# Nanobody substitutions against a Sulfurovum beta-lactamase

Target, beta-lactamase from Sulfurovum: MKRSLTRCSVSSVWESKMQDIEIYILGGLALFTLWFIRHTINYYYGQKRKLKQLHRFAKEGDLEAQQHLAKRYRRGDMVRKSCEQAAFWYQRAAFSGDEEAKGFLQQFFENHKKRC

Starting nanobody, numbered sequentially: QVQLVESGGGVVQPGRSLRLSCAASGSIGSILYMGWYRQAPGKQRELVASINTKNGETNYADSVKGRFTISRDNSKNTMYLQMNSLKPEDTAVYYCYALSLEYDDDGDDVLEVYWGQGTQVTVSS

Here is the predicted structure of the unmutated complex.
Amino acid sequence: MKRSLTRCSVSSVWESKMQDIEIYILGGLALFTLWFIRHTINYYYGQKRKLKQLHRFAKEGDLEAQQHLAKRYRRGDMVRKSCEQAAFWYQRAAFSGDEEAKGFLQQFFENHKKRC
Amino acid sequence: QVQLVESGGGVVQPGRSLRLSCAASGSIGSILYMGWYRQAPGKQRELVASINTKNGETNYADSVKGRFTISRDNSKNTMYLQMNSLKPEDTAVYYCYALSLEYDDDGDDVLEVYWGQGTQVTVSS
Repeated sequence: MKRSLTRCSVSSVWESKMQDIEIYILGGLALFTLWFIRHTINYYYGQKRKLKQLHRFAKEGDLEAQQHLAKRYRRGDMVRKSCEQAAFWYQRAAFSGDEEAKGFLQQFFENHKKRC
Repeated sequence: QVQLVESGGGVVQPGRSLRLSCAASGSIGSILYMGWYRQAPGKQRELVASINTKNGETNYADSVKGRFTISRDNSKNTMYLQMNSLKPEDTAVYYCYALSLEYDDDGDDVLEVYWGQGTQVTVSS
């Protein structure tokens, strides 16, 4: 009788402390997970808005926007990588006098091949 | 692979016209842009004009706007550069180029450039 009651009492207290620790850990993980999800969503939509503005300014003839948009398509930065779109925007920027776009095209002309 | 053959260069008097041709053969379906570069003696290459093979959009250097016209005949896969009101400063070797979209073994996009041999254009009295 004494051994049975003593084991139940100690086991019950130990289980209570383990439950408190588990709840604290789960609560911490949940808060971190929610923060991480919110942070990731905010970053993603922020980049999408920047991309929409880049397209608008590039269509209006902004050289810097054309160059940056070409880089995004070349790298696949928040867009599907597309050498066709990259070449389109680099050509337009180069003819408008953008030195970086001219340098990029010059590398193709000197090397005959280049990864987009 | 894309092969480019240029023709139409020559010697003309100022104010006259020339028409350059660039015939493309081979894997022409992959060509995104065709255009012209020129190089005068002692100078760096200058981008003259380009045409987008998909939508037909054209671009011109400021030095040739209003005088040169680039066009393309899709049925012959030939690009033309009509050069009107030629000036002595237009004297150069004119190079046709093609910018082509290719894929490497990993499926990644690769841009390739093909050149013609060059054709001399001389504007002199």

All structures and binding changes here are computed predictions, not measurements.

## CDR3 and its neighbours

What happens with phenylalanine in place of the nanobody's Leu99, isoleucine in place of Leu101 and lysine in place of Leu111?

Result: The design ranks far higher and becomes the best design so far, the base for further substitutions and comparisons. Leu99 grazes target Ala87 and Gln91, whereas the broader Phe99 packs against both and Phe88. The nanobody shifts: position 111 moves from target Cys83, Phe108 and Lys114 to Glu84, Gln85 and Phe88, hydrogen-bonding to Gln85. Ile101 has no steady partner.

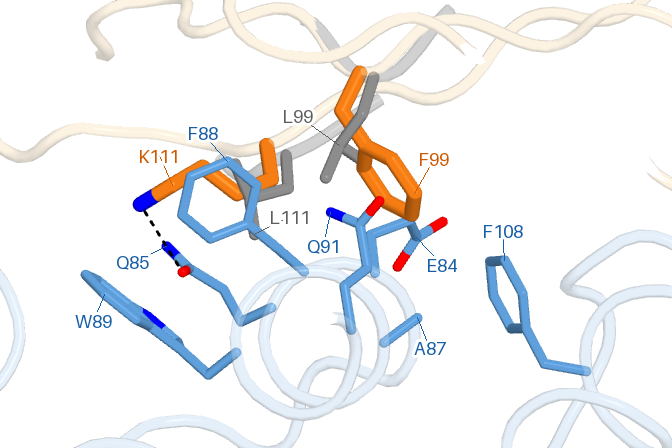
Lysine replaces Leu111 and phenylalanine replaces Leu99 (old gray, new orange) near target Gln85 and Phe88 (blue). Only one of the repeated predictions is pictured each time, with dashes for its possible hydrogen bonds; a bond that most other predictions lack is treated as absent in the text.

What about aspartate in place of both Tyr33 and Tyr97, with proline in place of Phe99?

Result: The predicted effect is strongly negative, and no reliable pose emerges. Losing three rings that cover target Phe88, Gln91 and Phe109 probably strips away important packing.

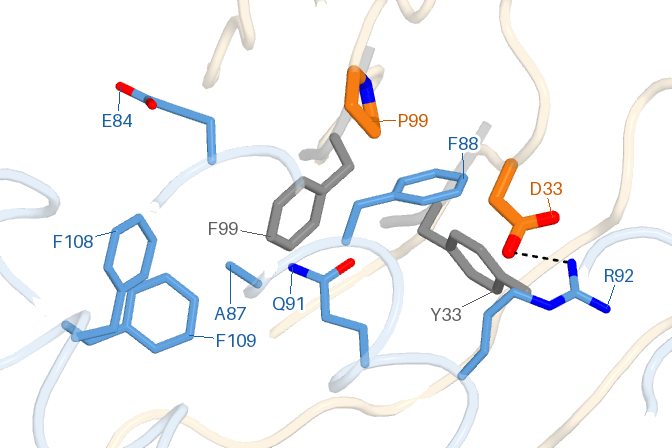
Proline replaces Phe99 and aspartate replaces Tyr33 near target Phe88 and Gln91.

How do glutamate in place of Asn59, lysine in place of Phe99 and threonine in place of Val110 fare?

Result: The design ranks far lower and cannot be placed confidently. Asn59 meets target Phe95 and Phe99 meets target Phe88, nonpolar surfaces that may accommodate charges poorly.

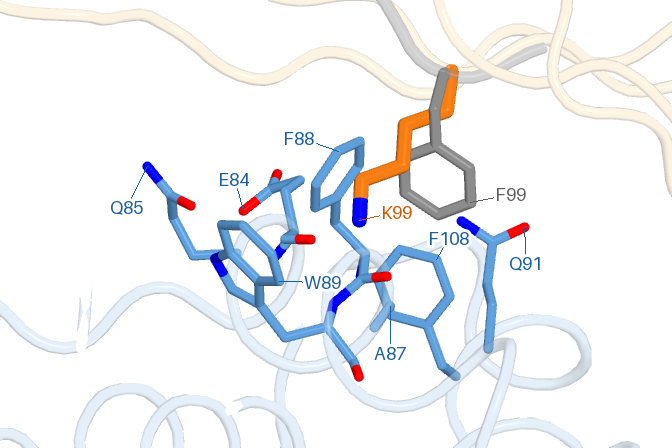
Lysine replaces Phe99 near target Ala87 and Phe88.

What follows from phenylalanine in place of Tyr33, glutamine in place of Glu57 and glutamate in place of Lys111?

Result: A much lower rank, with an uncertain pose. Glutamine cannot keep the salt bridge to target Arg92, and Glu111 may repel target Glu84.

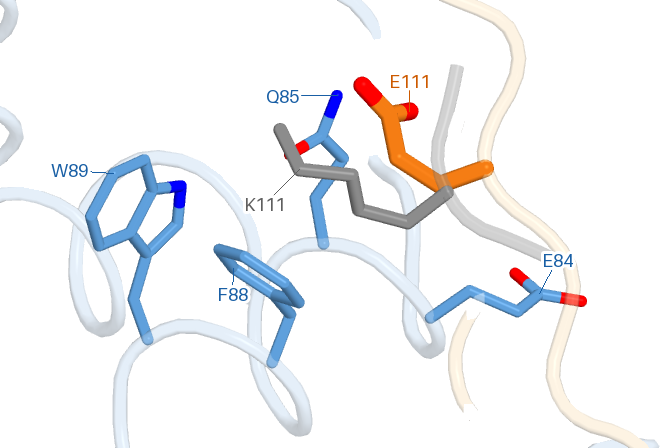
Glutamate replaces Lys111 near target Glu84 and Gln85.

What comes of leucine in place of both Phe99 and Lys111, with phenylalanine in place of Val113?

Result: This ranks far lower. Leu99 only brushes target Ala87 and Gln91, and Leu111 returns to target Cys83 and Phe108 as the pose shifts. Phe113 reaches target Phe109, but framework Arg45 loses its hydrogen bond to that residue's backbone.

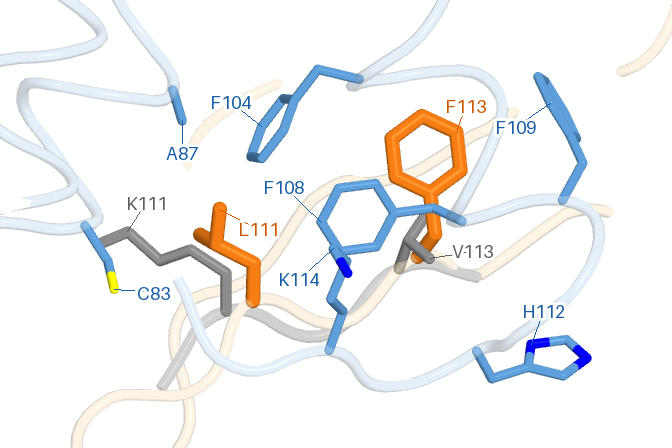
Leucine replaces Lys111 and phenylalanine replaces Val113 near target Cys83 and Phe108.

## CDR2 and the surrounding loops

How does a design do with glycine in place of Ser50, isoleucine in place of Glu57 and arginine in place of Tyr97?

Result: It ranks much lower, without a dependable pose. Likely costs include Ser50's contact with target Phe95, Glu57's salt bridge and Tyr97's packing against target Phe109.

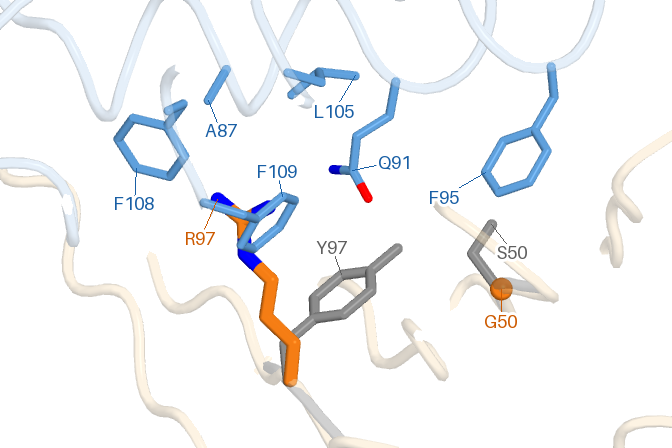
Arginine replaces Tyr97 and glycine replaces Ser50 near target Gln91 and Phe95.

And valine in place of Ser50, tyrosine in place of Glu57 and threonine in place of Val110?

Result: The predicted effect is large and negative, and the pose is unresolved. Target Arg92 again loses its acidic partner, while branched valine may fit poorly beside target Phe95.

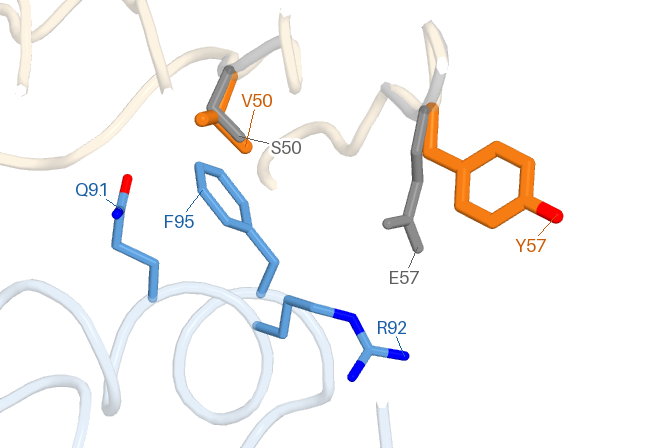
Valine replaces Ser50 and tyrosine replaces Glu57 near target Arg92 and Phe95.

What changes with isoleucine in place of Asn59, arginine in place of Lys111 and lysine in place of Glu112?

Result: The rank falls steeply. Ile59 packs more widely in a shifted pose, but Arg111 leaves target Gln85 and approaches target Arg74, a like charge. Glu112's salt bridge to target Lys113 also disappears. These losses plausibly outweigh the added packing.

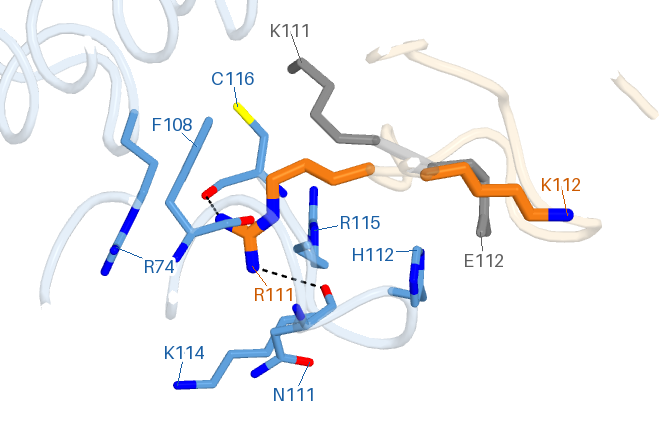
Arginine replaces Lys111 and lysine replaces Glu112 near target Arg74 and His112.

What about proline in place of Asn59, alanine in place of Phe99 and glutamate in place of Asp109?

Result: The design ranks far lower, with no trustworthy pose. Alanine is probably too small to cover target Phe88 as the ring does, and proline may distort the backbone facing target Phe95.

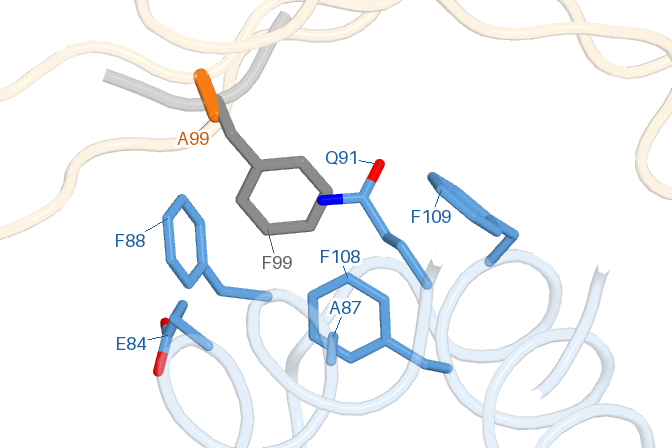
Alanine replaces Phe99 near target Ala87 and Phe88.

How do tryptophan in place of Tyr33, asparagine in place of Ser50 and tyrosine in place of Gly107 fare?

Result: The predicted effect is positive, and all three carry forward. The larger Trp33 keeps target Phe88 and Gln91 and adds Arg92. Asn50 stays against target Phe95, and its amide suits a new hydrogen bond to target Gln91. Tyr107 has no steady contact in this model.

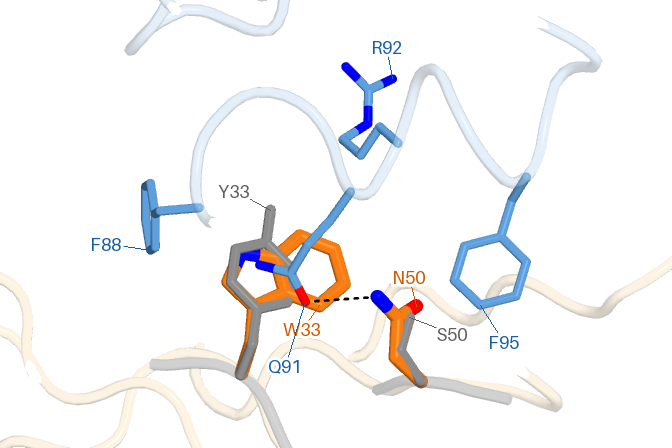
Tryptophan replaces Tyr33 and asparagine replaces Ser50 near target Gln91 and Arg92.

## Along CDR3 and across the interface

What follows from aspartate in place of Asn59, methionine in place of Phe99 and proline in place of Asp108?

Result: A far lower rank. Met99 keeps the ring's partners and Asp59 gains a salt bridge to target Arg92, so contacts explain little. Pro108 finds new partners but forfeits the hydrogen bond to target Tyr73, one possible cost.

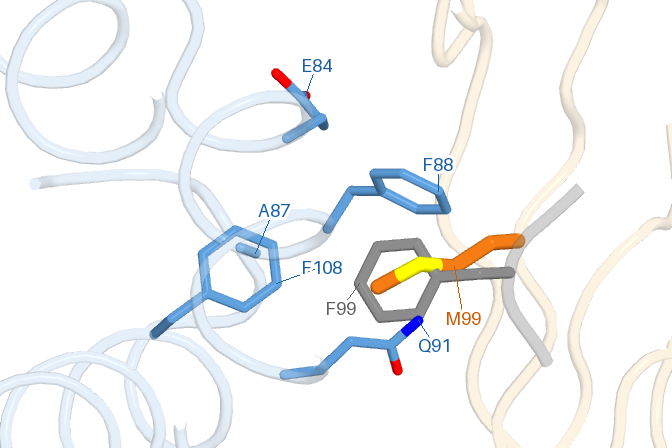
Methionine replaces Phe99 near target Phe88 and Gln91.

What happens with aspartate in place of Asn59, arginine in place of Tyr97 and glutamate in place of Asp109?

Result: The predicted effect is strongly negative. Asp59 still meets target Phe95. Arg97 keeps the hydrogen bond to target Gln91 but leaves Phe109, and the nanobody's position 109 loses its backbone hydrogen bond to target Gln85.

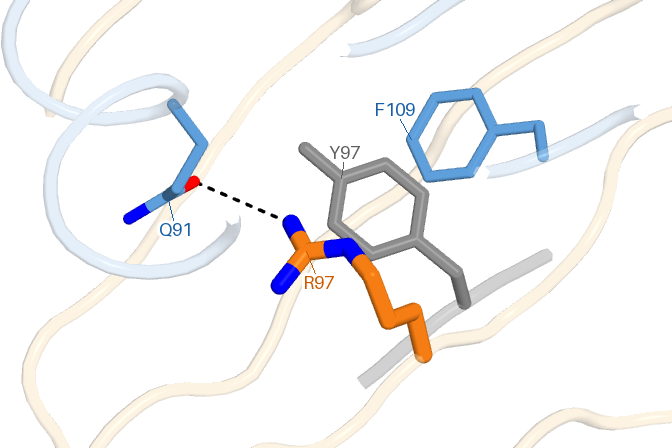
Arginine replaces Tyr97 near target Gln91 and Phe109.

And glutamine in place of Glu57, leucine in place of Tyr97 and serine in place of Asp108?

Result: This design ranks much lower. Each substitution removes a polar link to the target: respectively, the Arg92 salt bridge and the hydrogen bonds to Gln91 and Tyr73. Leu97 still packs against target Phe109, which apparently is not enough.

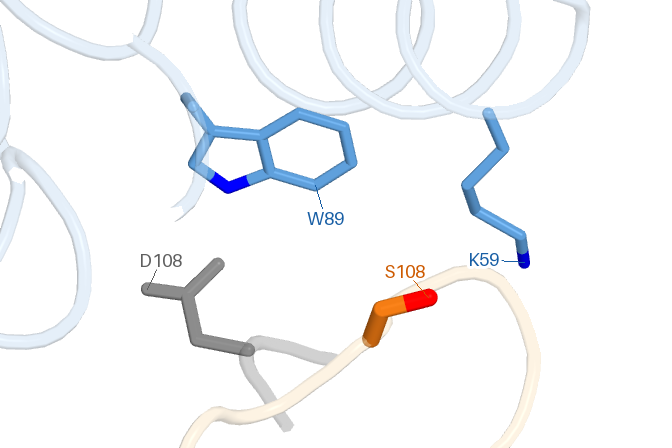
Serine replaces Asp108 near target Lys59 and Trp89.

What comes of threonine in place of Val110, histidine in place of Glu112 and phenylalanine in place of Val113?

Result: The design ranks higher, becoming the best design so far. Where Val113 meets only target Phe108, Phe113 adds target Phe109 and Glu84, with a backbone hydrogen bond to the latter. Thr110 and His112 make only glancing contacts, suggesting that the ring contributes most, though it is never tested alone.

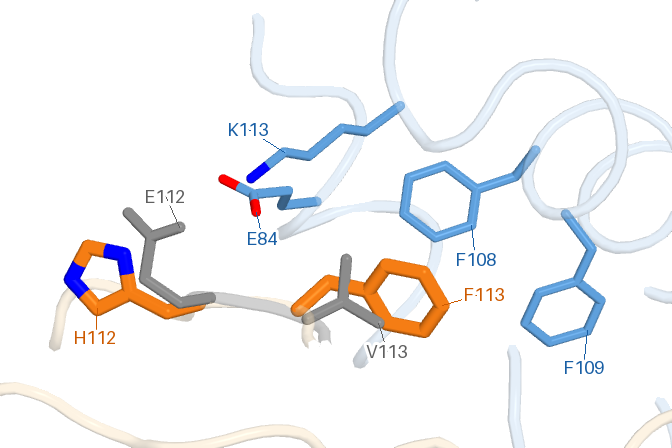
Phenylalanine replaces Val113 and histidine replaces Glu112 near target Glu84 and Phe108.

How do histidine in place of Phe99 and phenylalanine in place of both Tyr107 and His112 fare?

Result: The rank drops sharply. Of Phe99's partners, the more polar His99 retains only target Phe88. Tyr107 by now lies against target Leu51, Lys52 and His55, of which Phe107 keeps just His55. Phe112 finds no steady partner.

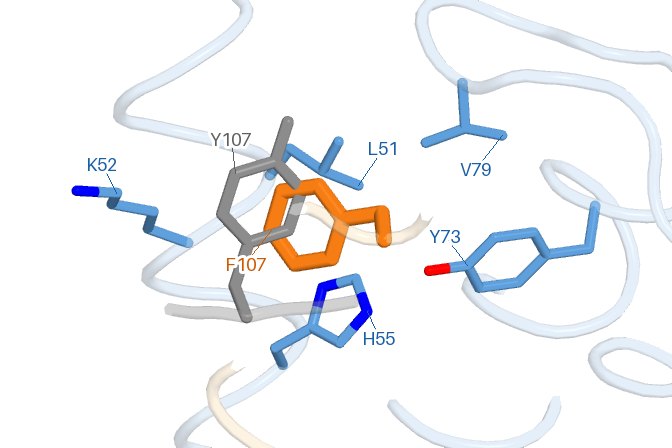
Phenylalanine replaces Tyr107 near target Leu51, Lys52 and His55.

What about leucine in place of each of Phe99, Asp106 and Tyr107?

Result: The predicted effect is negative. Leu99 loses target Ala87 and Phe108, and Leu107 loses all of tyrosine's steady contacts, probably because leucine lacks a ring's reach. Position 106 has no steady contact either way.

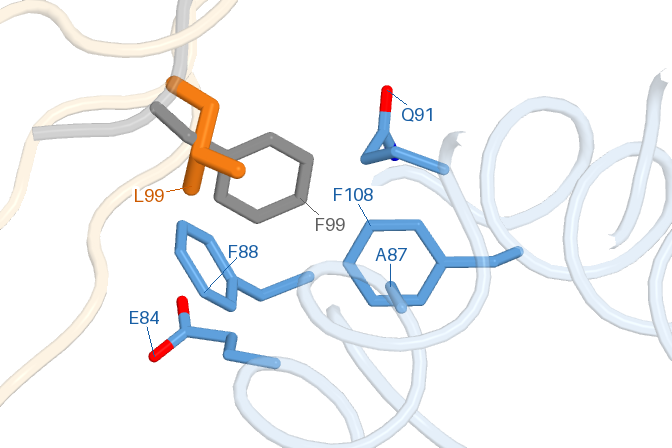
Leucine replaces Phe99 near target Ala87 and Phe108.

What changes with phenylalanine in place of Trp33, serine in place of Asn50 and leucine in place of Phe99?

Result: The design ranks far lower. All three smaller side chains lose target Gln91, suggesting that surrounding it matters. Phe33 and Leu99 keep only target Phe88, and Ser50 only target Phe95.

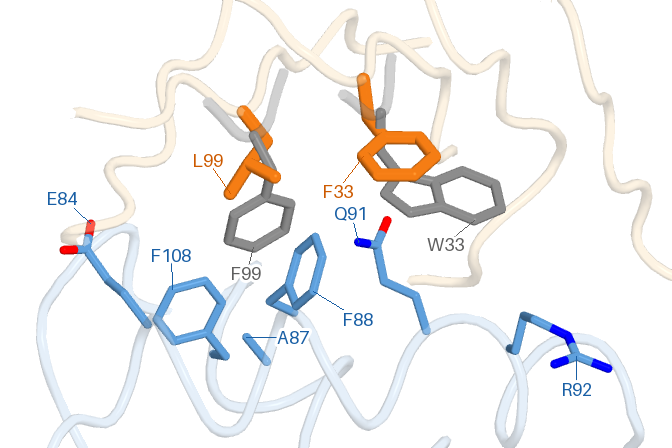
Leucine replaces Phe99 and phenylalanine replaces Trp33 near target Phe88 and Gln91.

What happens with serine in place of Asn50 and leucine in place of both Phe99 and Lys111?

Result: The predicted effect is large and negative. Ser50 loses the hydrogen bond to target Gln91, and Leu99 again covers less. Leu111, lacking lysine's amine, gives up the hydrogen bond to target Gln85 and also leaves Trp89.

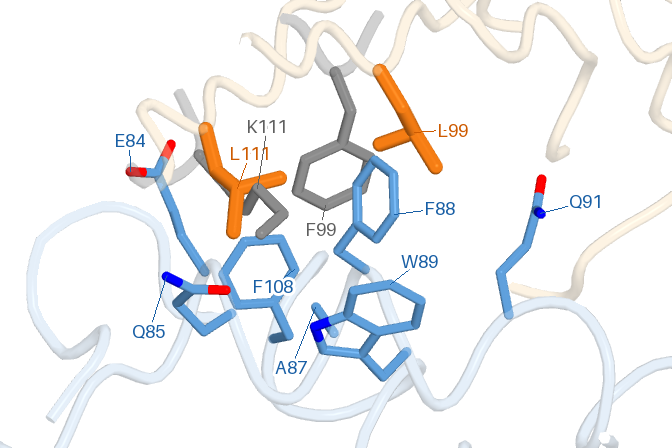
Leucines replace Lys111 and Phe99 near target Gln85, Phe88 and Trp89.

## The whole interface

The best design overall ranks far above the start and has a confidently predicted interface. It carries the new residues Trp33, Asn50, Phe99, Ile101, Tyr107, Thr110, Lys111, His112 and Phe113.

Final nanobody: QVQLVESGGGVVQPGRSLRLSCAASGSIGSILWMGWYRQAPGKQRELVANINTKNGETNYADSVKGRFTISRDNSKNTMYLQMNSLKPEDTAVYYCYAFSIEYDDDYDDTKHFYWGQGTQVTVSS

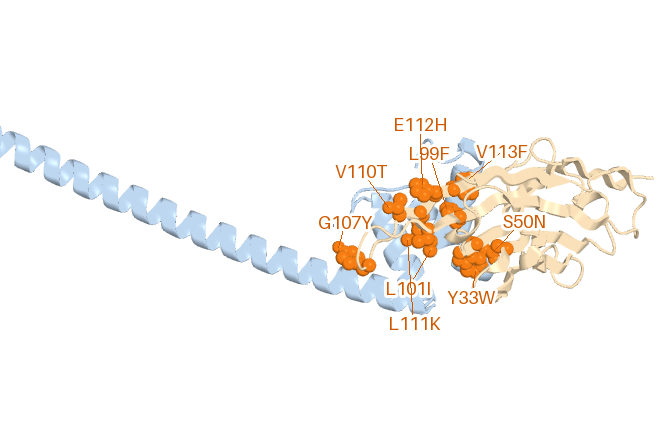
The final complex shows the target in pale blue, the nanobody in pale orange and substituted side chains as orange spheres.

Because substitutions come in groups, individual roles are inferred. The predictions favor broad rings at nanobody positions 33, 99 and 113, together covering target Phe88, Gln91, Phe108 and Phe109, plus Tyr107 beside target His55. Around these they favor matched polar groups: Asn50 and Tyr97 for target Gln91, Glu57 for target Arg92, Asp108 for target Tyr73, and Lys111 for target Gln85. They disfavor designs that replace Phe99 with something smaller, more flexible or charged, strip away those polar partners, or bring like charges together.